Substitutions in a minibinder directed at a Sulfolobaceae RNA-binding protein

Target (the RNA-binding protein, possibly a single domain of it): MKINQAIISVFIHETEDYNKIVNTIESFFSPLISNSKKNVTTAQGHYGNKIIILEYRFDRKSGEQFFKIILEKIETSELMLILTTIDSHIDGSKLYLRFDKQYLIAEHRLVLKEGDDVIKCIISFNTSLENIKEEIKKLVNSRIMHSKL

Starting minibinder, 92 residues: HRRRRRRRRRERERALLRELIKAFLRGFREAVEEFEEDPDADPEDVVQRVFRKVLAATPDPEALEVIREYFDFFAEFFLEALLFFLEALASV

Computed backbone of the complex, before any changes:
């Protein structure tokens, strides 16, 4: 599956353990994460609170490996949830996935979530949406046959 | 305030859909095991049994409405997956 770019983005609030969050993300995507461009910026929130914006940017080759890691580690039920709601995750040639930050930190699980307190993944594809749907469908079918639910 | 209600409603619907997906995946896994023991079983009958099992185990009217909304998707997906599985068995 051909990819132009992939991006992981997360907001880290002043009251959170920055090192724990960074270590969780980097170990989850290890060793690939070393091939990304890491960017850390600080912004001030509505009430003057400090917000750290952590971003990892993957080029074409590493972006394909990044998406493969997501597909390998995500649970079958979450993959099927993506498939059943796919139109809400697509904008043009981009797939937007939001994962619960707390489930990743506590359980090393990729669990889809709407709203805030998420790890946001944006994957830019060079292929059609139908090809993306078919690849996800094939993966779910394969997992059902191998008892990985 | 309105955006919070829409978000909470979507989150509840997502949670119900997630649980229904898990129930269907368990049922389909059992169907695959049934076919490993009896390859001559009719795939449509097997899929119907999975649906009857999930429906019988789902007393919540709100969850039943989610099943109704996604019924064609689940029926088509699982029948296709099962037929693909049977083709793979026949090619061995």
């Amino acid at each position: 599956m051909k990819i132009n770019q992939a991006i992981i983005s997360v907001f880290i609030h002043e009251t959170e353990d920055y090192n724990k969050i960074v270590n969780t993300i980097e170990s989850f995507f290890s060793p690939l994460i070393s091939n990304s461009k890491k960017n850390v910026t600080t912004a001030q929130g509505h009430y003057g609170n400090k917000i750290i914006i952590l971003e990892y940017r993957f080029d074409r080759k590493s972006g394909e490996q990044f998406f493969k890691i997501i597909l390998e580690k995500i649970e079958t039920s979450e993959l099927m949830l993506i498939l059943t709601t796919i139109d809400s995750h697509i904008d043009g040639s981009k797939l937007y996935l939001r994962f619960d930050k707390q489930y990743l930190i506590a359980e090393h699980r990729l669990v889809l979530k709407e709203g805030d307190d998420v790890i946001k993944c944006i994957i830019s594809f060079n292929t059609s949406l139908e090809n993306i749907k078919e690849e996800i469908k094939k993966l779910v079918n394969s997992r059902i046959m191998h008892s990985k639910l | 305030h309105r955006r919070r209600r829409r978000r909470r409603r979507r989150e509840r619907e997502r949670a119900l859909l997630r649980e229904l997906i898990k129930a269907f995946l368990r049922g389909f896994r059992e169907a695959v095991e049934e076919f490993e023991e009896d390859p001559d079983a009719d795939p449509e009958d097997v899929v119907q049994r999975v649906f009857r099992k999930v429906l019988a185990a789902t007393p919540d009217p709100e969850a039943l409405e989610v099943i109704r909304e996604y019924f064609d998707f689940f029926a088509e997906f699982f029948l296709e997956a099962l037929l693909f599985f049977l083709e793979a068995l026949a090619s061995v």

The target site comprised two helical stretches, T76–T85 and K137–M145, together with loop residues V111–D116 and S147. The binder faced it with its first and third helices. All structures were computed, and all binding outcomes were judged from those models rather than measured. Each round altered the best design so far, termed the parent.

Round 1. R29→L replaced a helix 1 arginine that lay against target S147 and hydrogen-bonded to it. In silico, affinity was essentially unchanged, and the parent was kept. The leucine only grazed target I144 and S147, while binder V32 and E33 picked up target K148. The hydrogen bond was apparently dispensable or easily offset.

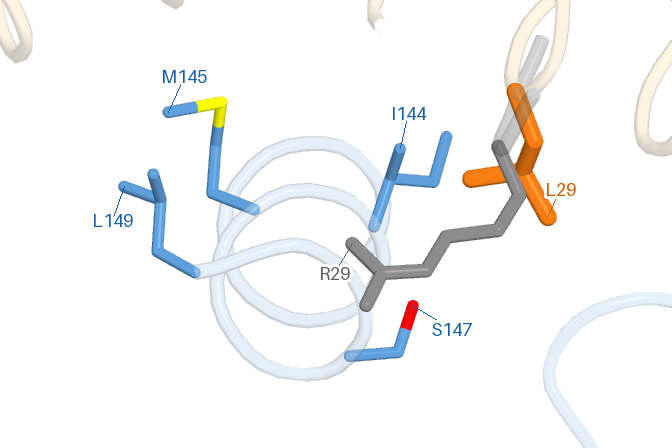
R29→L beside target I144, M145, S147 and L149, with the old side chain gray, the new one orange and target residues blue. Dashes in these pictures mark polar contacts in a single prediction; the description keeps to bonds found in a majority of the models.

Round 2. E80→R reversed the charge of a helix 3 residue that formed a salt bridge with target K137. The variant looked neither better nor worse than the parent in the model and was not adopted. The arginine put a positive charge near K137, so the tolerance suggested that this bridge contributed little, as is common for solvent-exposed ion pairs.

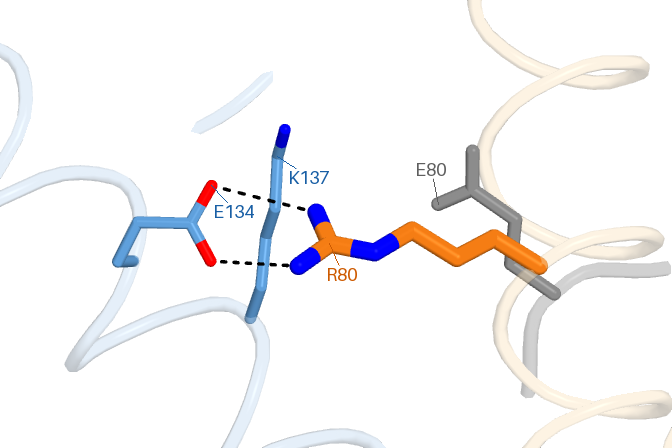
E80→R with target E134 and K137.

Round 3. L25→N + F77→L altered both binding helices: L25 had rested on target T76, S77 and I144, and F77 on target M80, L83, K137 and V140. The predicted consequence was much weaker binding, and the pair was discarded. The binder could no longer be placed reliably. A polar amide at 25 and a smaller side chain at 77 could each have disrupted nonpolar packing, but their effects were not separated.

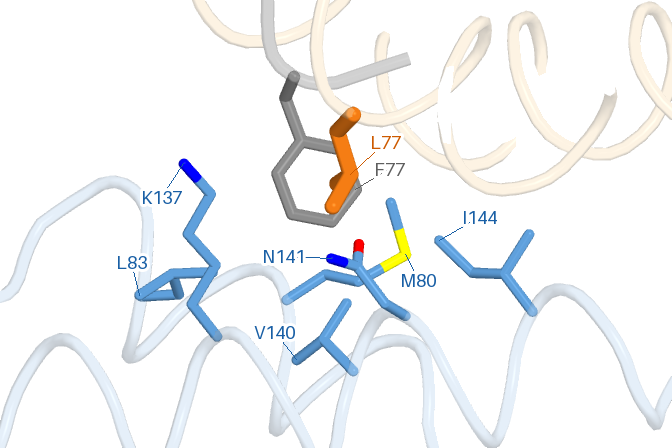
F77→L with target M80, L83, K137, V140, N141 and I144.

Round 4. R29→K kept the positive charge at the position that hydrogen-bonded to target S147. Computed affinity stayed about level, leaving the parent in place. The lysine hardly reached S147. With leucine also tolerated, position 29 seemed to need neither the charge nor the hydrogen bond.

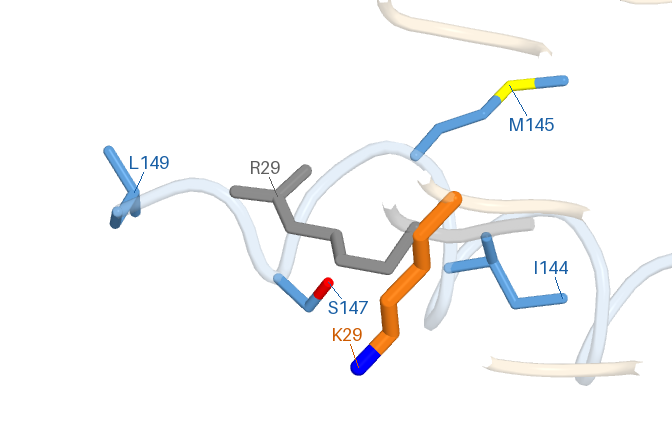
R29→K with target I144, M145, S147 and L149.

Round 5. F28→N exchanged a helix 1 aromatic ring that lay on target I144 for a small amide. The variant was predicted to bind far less well than the parent and was rejected. No dependable bound arrangement emerged. The ring probably mattered as nonpolar cover for I144, as support for the binder's own fold, or both.

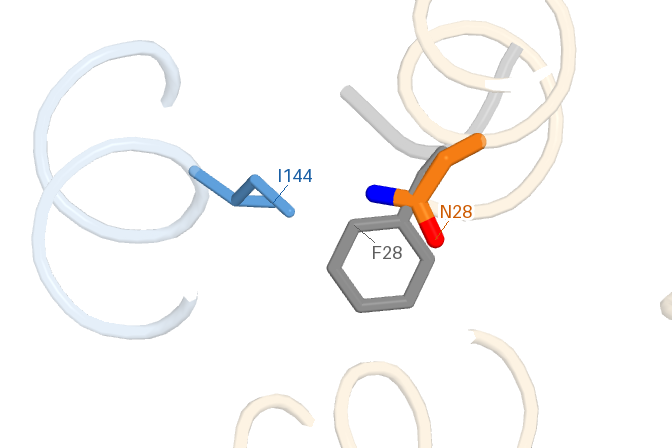
F28→N with target I144.

Round 6. F84→D put a carboxylate in place of a helix 3 ring that contacted target M145. Modelled binding improved, and this variant became the parent. The aspartate made only glancing contact with target N141. A small polar group may have suited that amide's surroundings better, although so light a contact did not fully explain the gain.

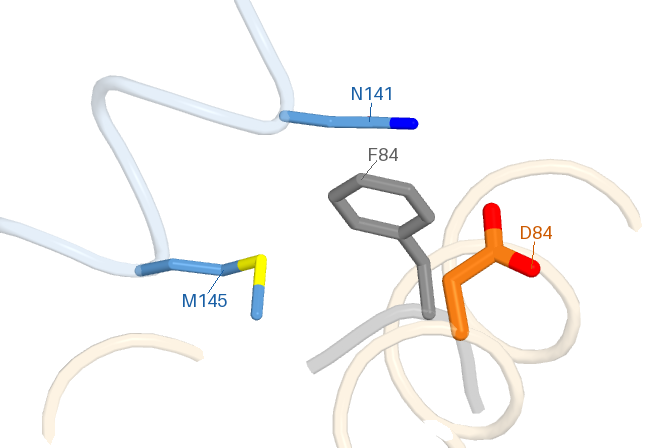
F84→D with target N141 and M145.

Round 7. R14→L + L25→M changed helix 1, where R14 had lain against target L81 and formed a salt bridge with E114, and L25 had touched target T76, S77 and I144. In silico, the pair raised affinity, and both substitutions were carried forward. L14 gave up the bridge but nestled against target L81, L112 and K113, while M25 retained T76 and S77. Binder R7 also gained a salt bridge to target D116, and binder L17 and Y70 reached target T84. A better nonpolar fit at 14 was a plausible cause, but neither substitution was tested alone.

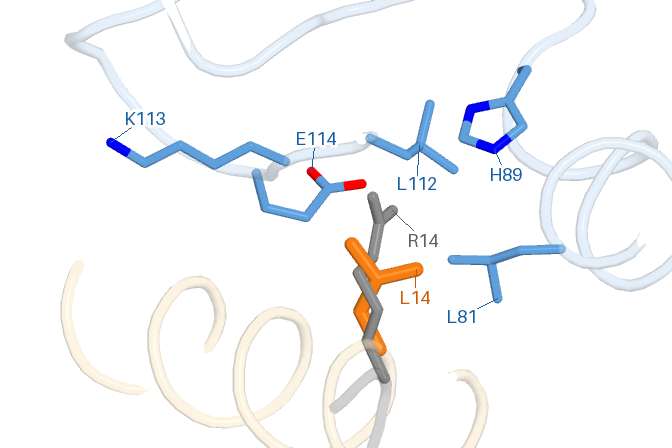
R14→L with target L81, H89, L112, K113 and E114.

Round 8. F77→K + F85→Y modified helix 3, where F77 spanned target M80, L83, K137, V140 and I144, and F85 touched target M145. The modelled variant looked like a far poorer binder than the parent and was dropped. Y85 still met M145, but K77 kept only M80, and the salt bridge from binder E80 to target K137 disappeared. Position 77 was the likelier culprit, since a charged, flexible chain is a poor replacement for a ring in a largely hydrophobic patch.

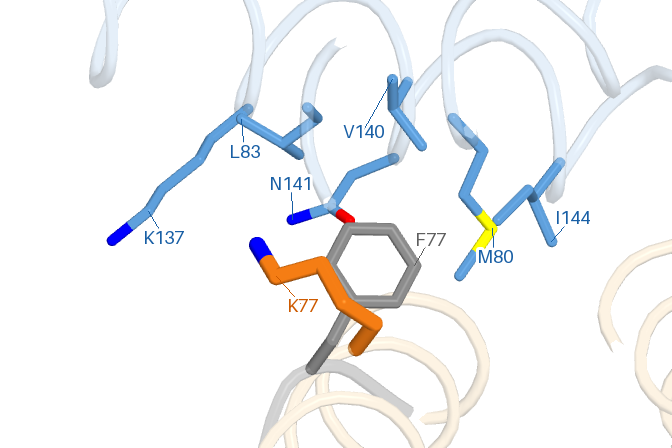
F77→K with target M80, L83, K137, V140, N141 and I144.

Round 9. F73→I + E80→D shortened the ring-bearing residue that covered target M80, L83 and T84, and the acid paired with target K137. Predicted binding worsened sharply, so the parent stood. D80 preserved the salt bridge, whereas I73 merely brushed T84. Because position 80 had tolerated even charge reversal, the loss more probably arose from isoleucine failing to reach the surface the ring had covered.

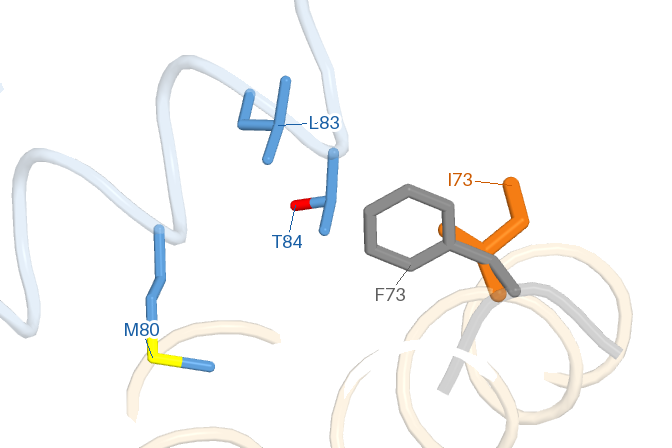
F73→I with target M80, L83 and T84.

Round 10. V32→Q altered a helix 1 residue with no consistent target contact. In silico, it made no appreciable difference to affinity and was not retained. The glutamine only skimmed target I144 and M145, presumably burying too little surface to matter.

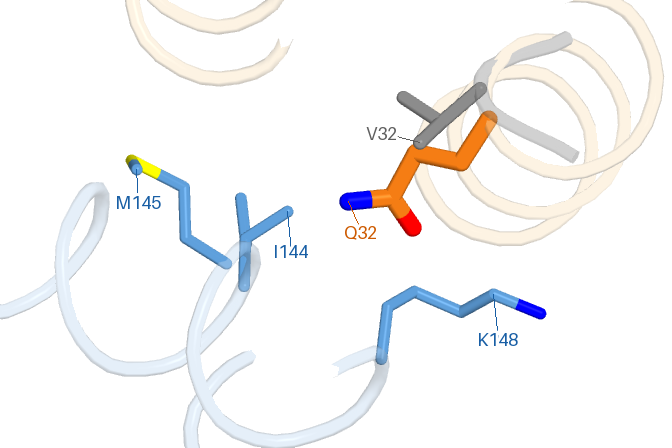
V32→Q with target I144, M145 and K148.

Round 11. F78→P replaced a helix 3 ring that leaned on target M80. The variant looked weaker than the parent in the prediction and was set aside. P78 still touched M80, but binder F74 lost that residue and binder F77 lost target I144. Proline lacks a backbone amide hydrogen and may have distorted the helix, displacing its neighbours.

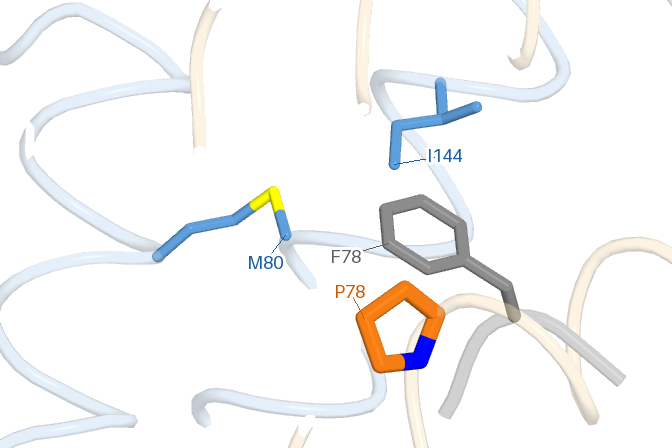
F78→P with target M80 and I144.

Round 12. L17→A + M25→N substituted helix 1 residues that sat on target L81 and T84, and on target T76 and S77, respectively. Computed binding declined, and the parent was retained. A17 made only marginal contact with target L81, T84 and T85, as did N25 with target S77 and M80. Binder R10 and E69 also approached like charges at target R98 and D87. Thinner nonpolar packing probably contributed, although it could not be assigned to either substitution alone.

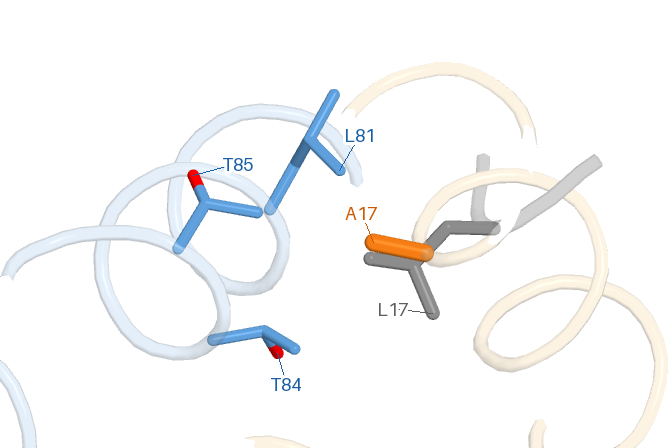
L17→A with target L81, T84 and T85.

Round 13. E33→D + V92→Q changed a helix 1 residue and the binder's C-terminal residue, neither in sustained contact with the target. In silico, affinity rose, and the pair entered the parent. Both new side chains remained clear of the target, while binder F74 gained contact with target T84. The contacts offered no clear explanation for the improvement.

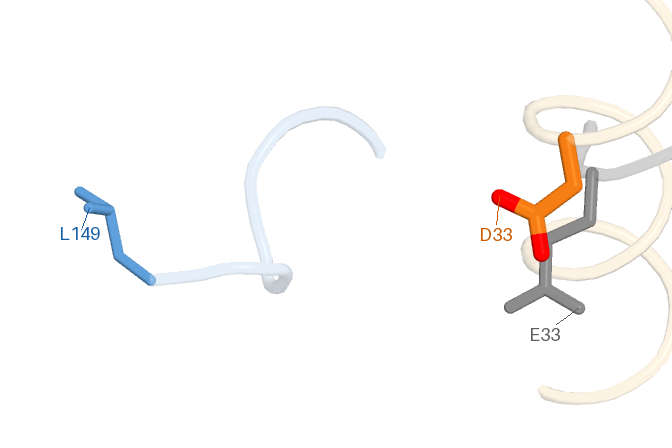
E33→D with target L149.

Round 14. E36→R reversed a helix 1 charge that had no stable partner on the target. The modelled variant looked on a par with the parent, which was kept. The arginine just reached target M145, suggesting that this position was too peripheral for its charge to matter.

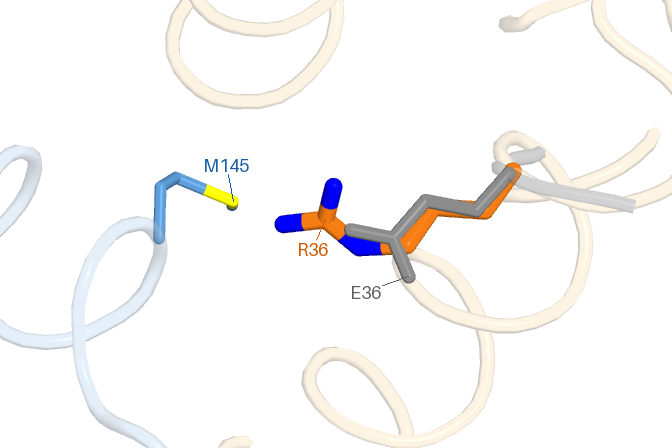
E36→R with target M145.

Round 15. L14→Q + I21→V altered helix 1, where L14 contacted target L81, L112 and K113, and I21 contacted target S77, M80 and L81. The predicted effect was poorer binding, and neither was kept. Q14 retained L112 and hydrogen-bonded to the backbone of target E114, and V21 retained S77 and M80, but both lost L81. The new hydrogen bond apparently could not compensate for uncovering that leucine.

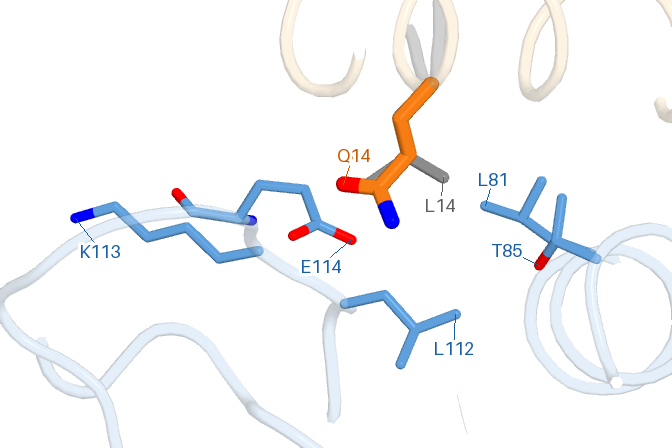
L14→Q with target L81, T85, L112, K113 and E114.

Round 16. F74→H + A81→K changed helix 3 residues lying against target M80 and T84, and against target N141, respectively. In silico, the pair lowered affinity and was not adopted. H74 kept its partners and added a hydrogen bond to T84, while K81 contacted target M145 instead of N141. Binder F73, however, lost target L83 and T84, and binder F28 lost M145. Either the more polar ring or the longer lysine may have unsettled this neighbouring packing.

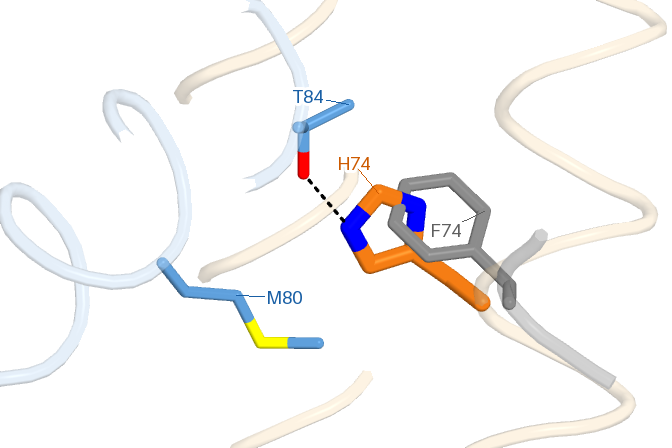
F74→H with target M80 and T84.

The best design came from round 13 and carried R14→L + L25→M + E33→D + F84→D + V92→Q. It was predicted to bind far better than the starting design, with a confidently modelled interface in which binder D84 hydrogen-bonded to target N141.

Final minibinder: HRRRRRRRRRERELALLRELIKAFMRGFREAVDEFEEDPDADPEDVVQRVFRKVLAATPDPEALEVIREYFDFFAEFFLEALLDFLEALASQ

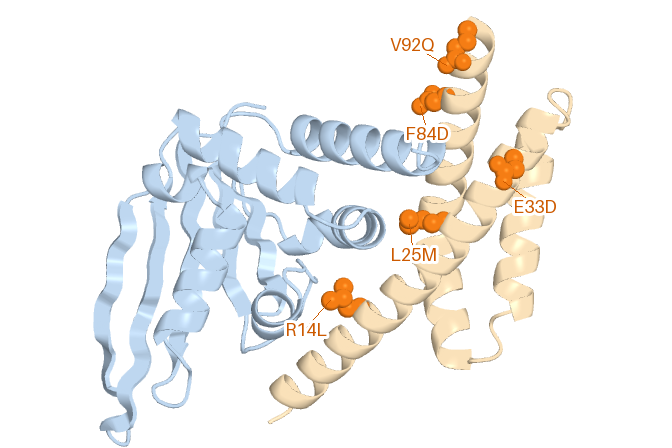
The final complex, with the target pale blue, the binder pale orange and side chains differing from the start shown as orange spheres.

Overall, the predictions favored broad nonpolar coverage of target M80, L81, L83, T84, V140 and I144. On the binder, this meant phenylalanine at 28, 73 and 77, with F74 and F78 alongside on an unbroken helix 3. It also meant sizeable aliphatic residues at 14, 17 and 21 around target L81, and methionine or leucine at 25 against target T76 and S77. Of these positions, only 28 and 78 were tested singly, so the others rested on paired substitutions and their contacts.

At the margin, the models preferred aspartate to phenylalanine at binder position 84, beside target N141, and tolerated the changes tried singly at 29, 32, 36 and 80. They disfavored smaller or polar residues in the hydrophobic centre, proline at 78, and hydrogen bonds gained at the cost of nonpolar packing.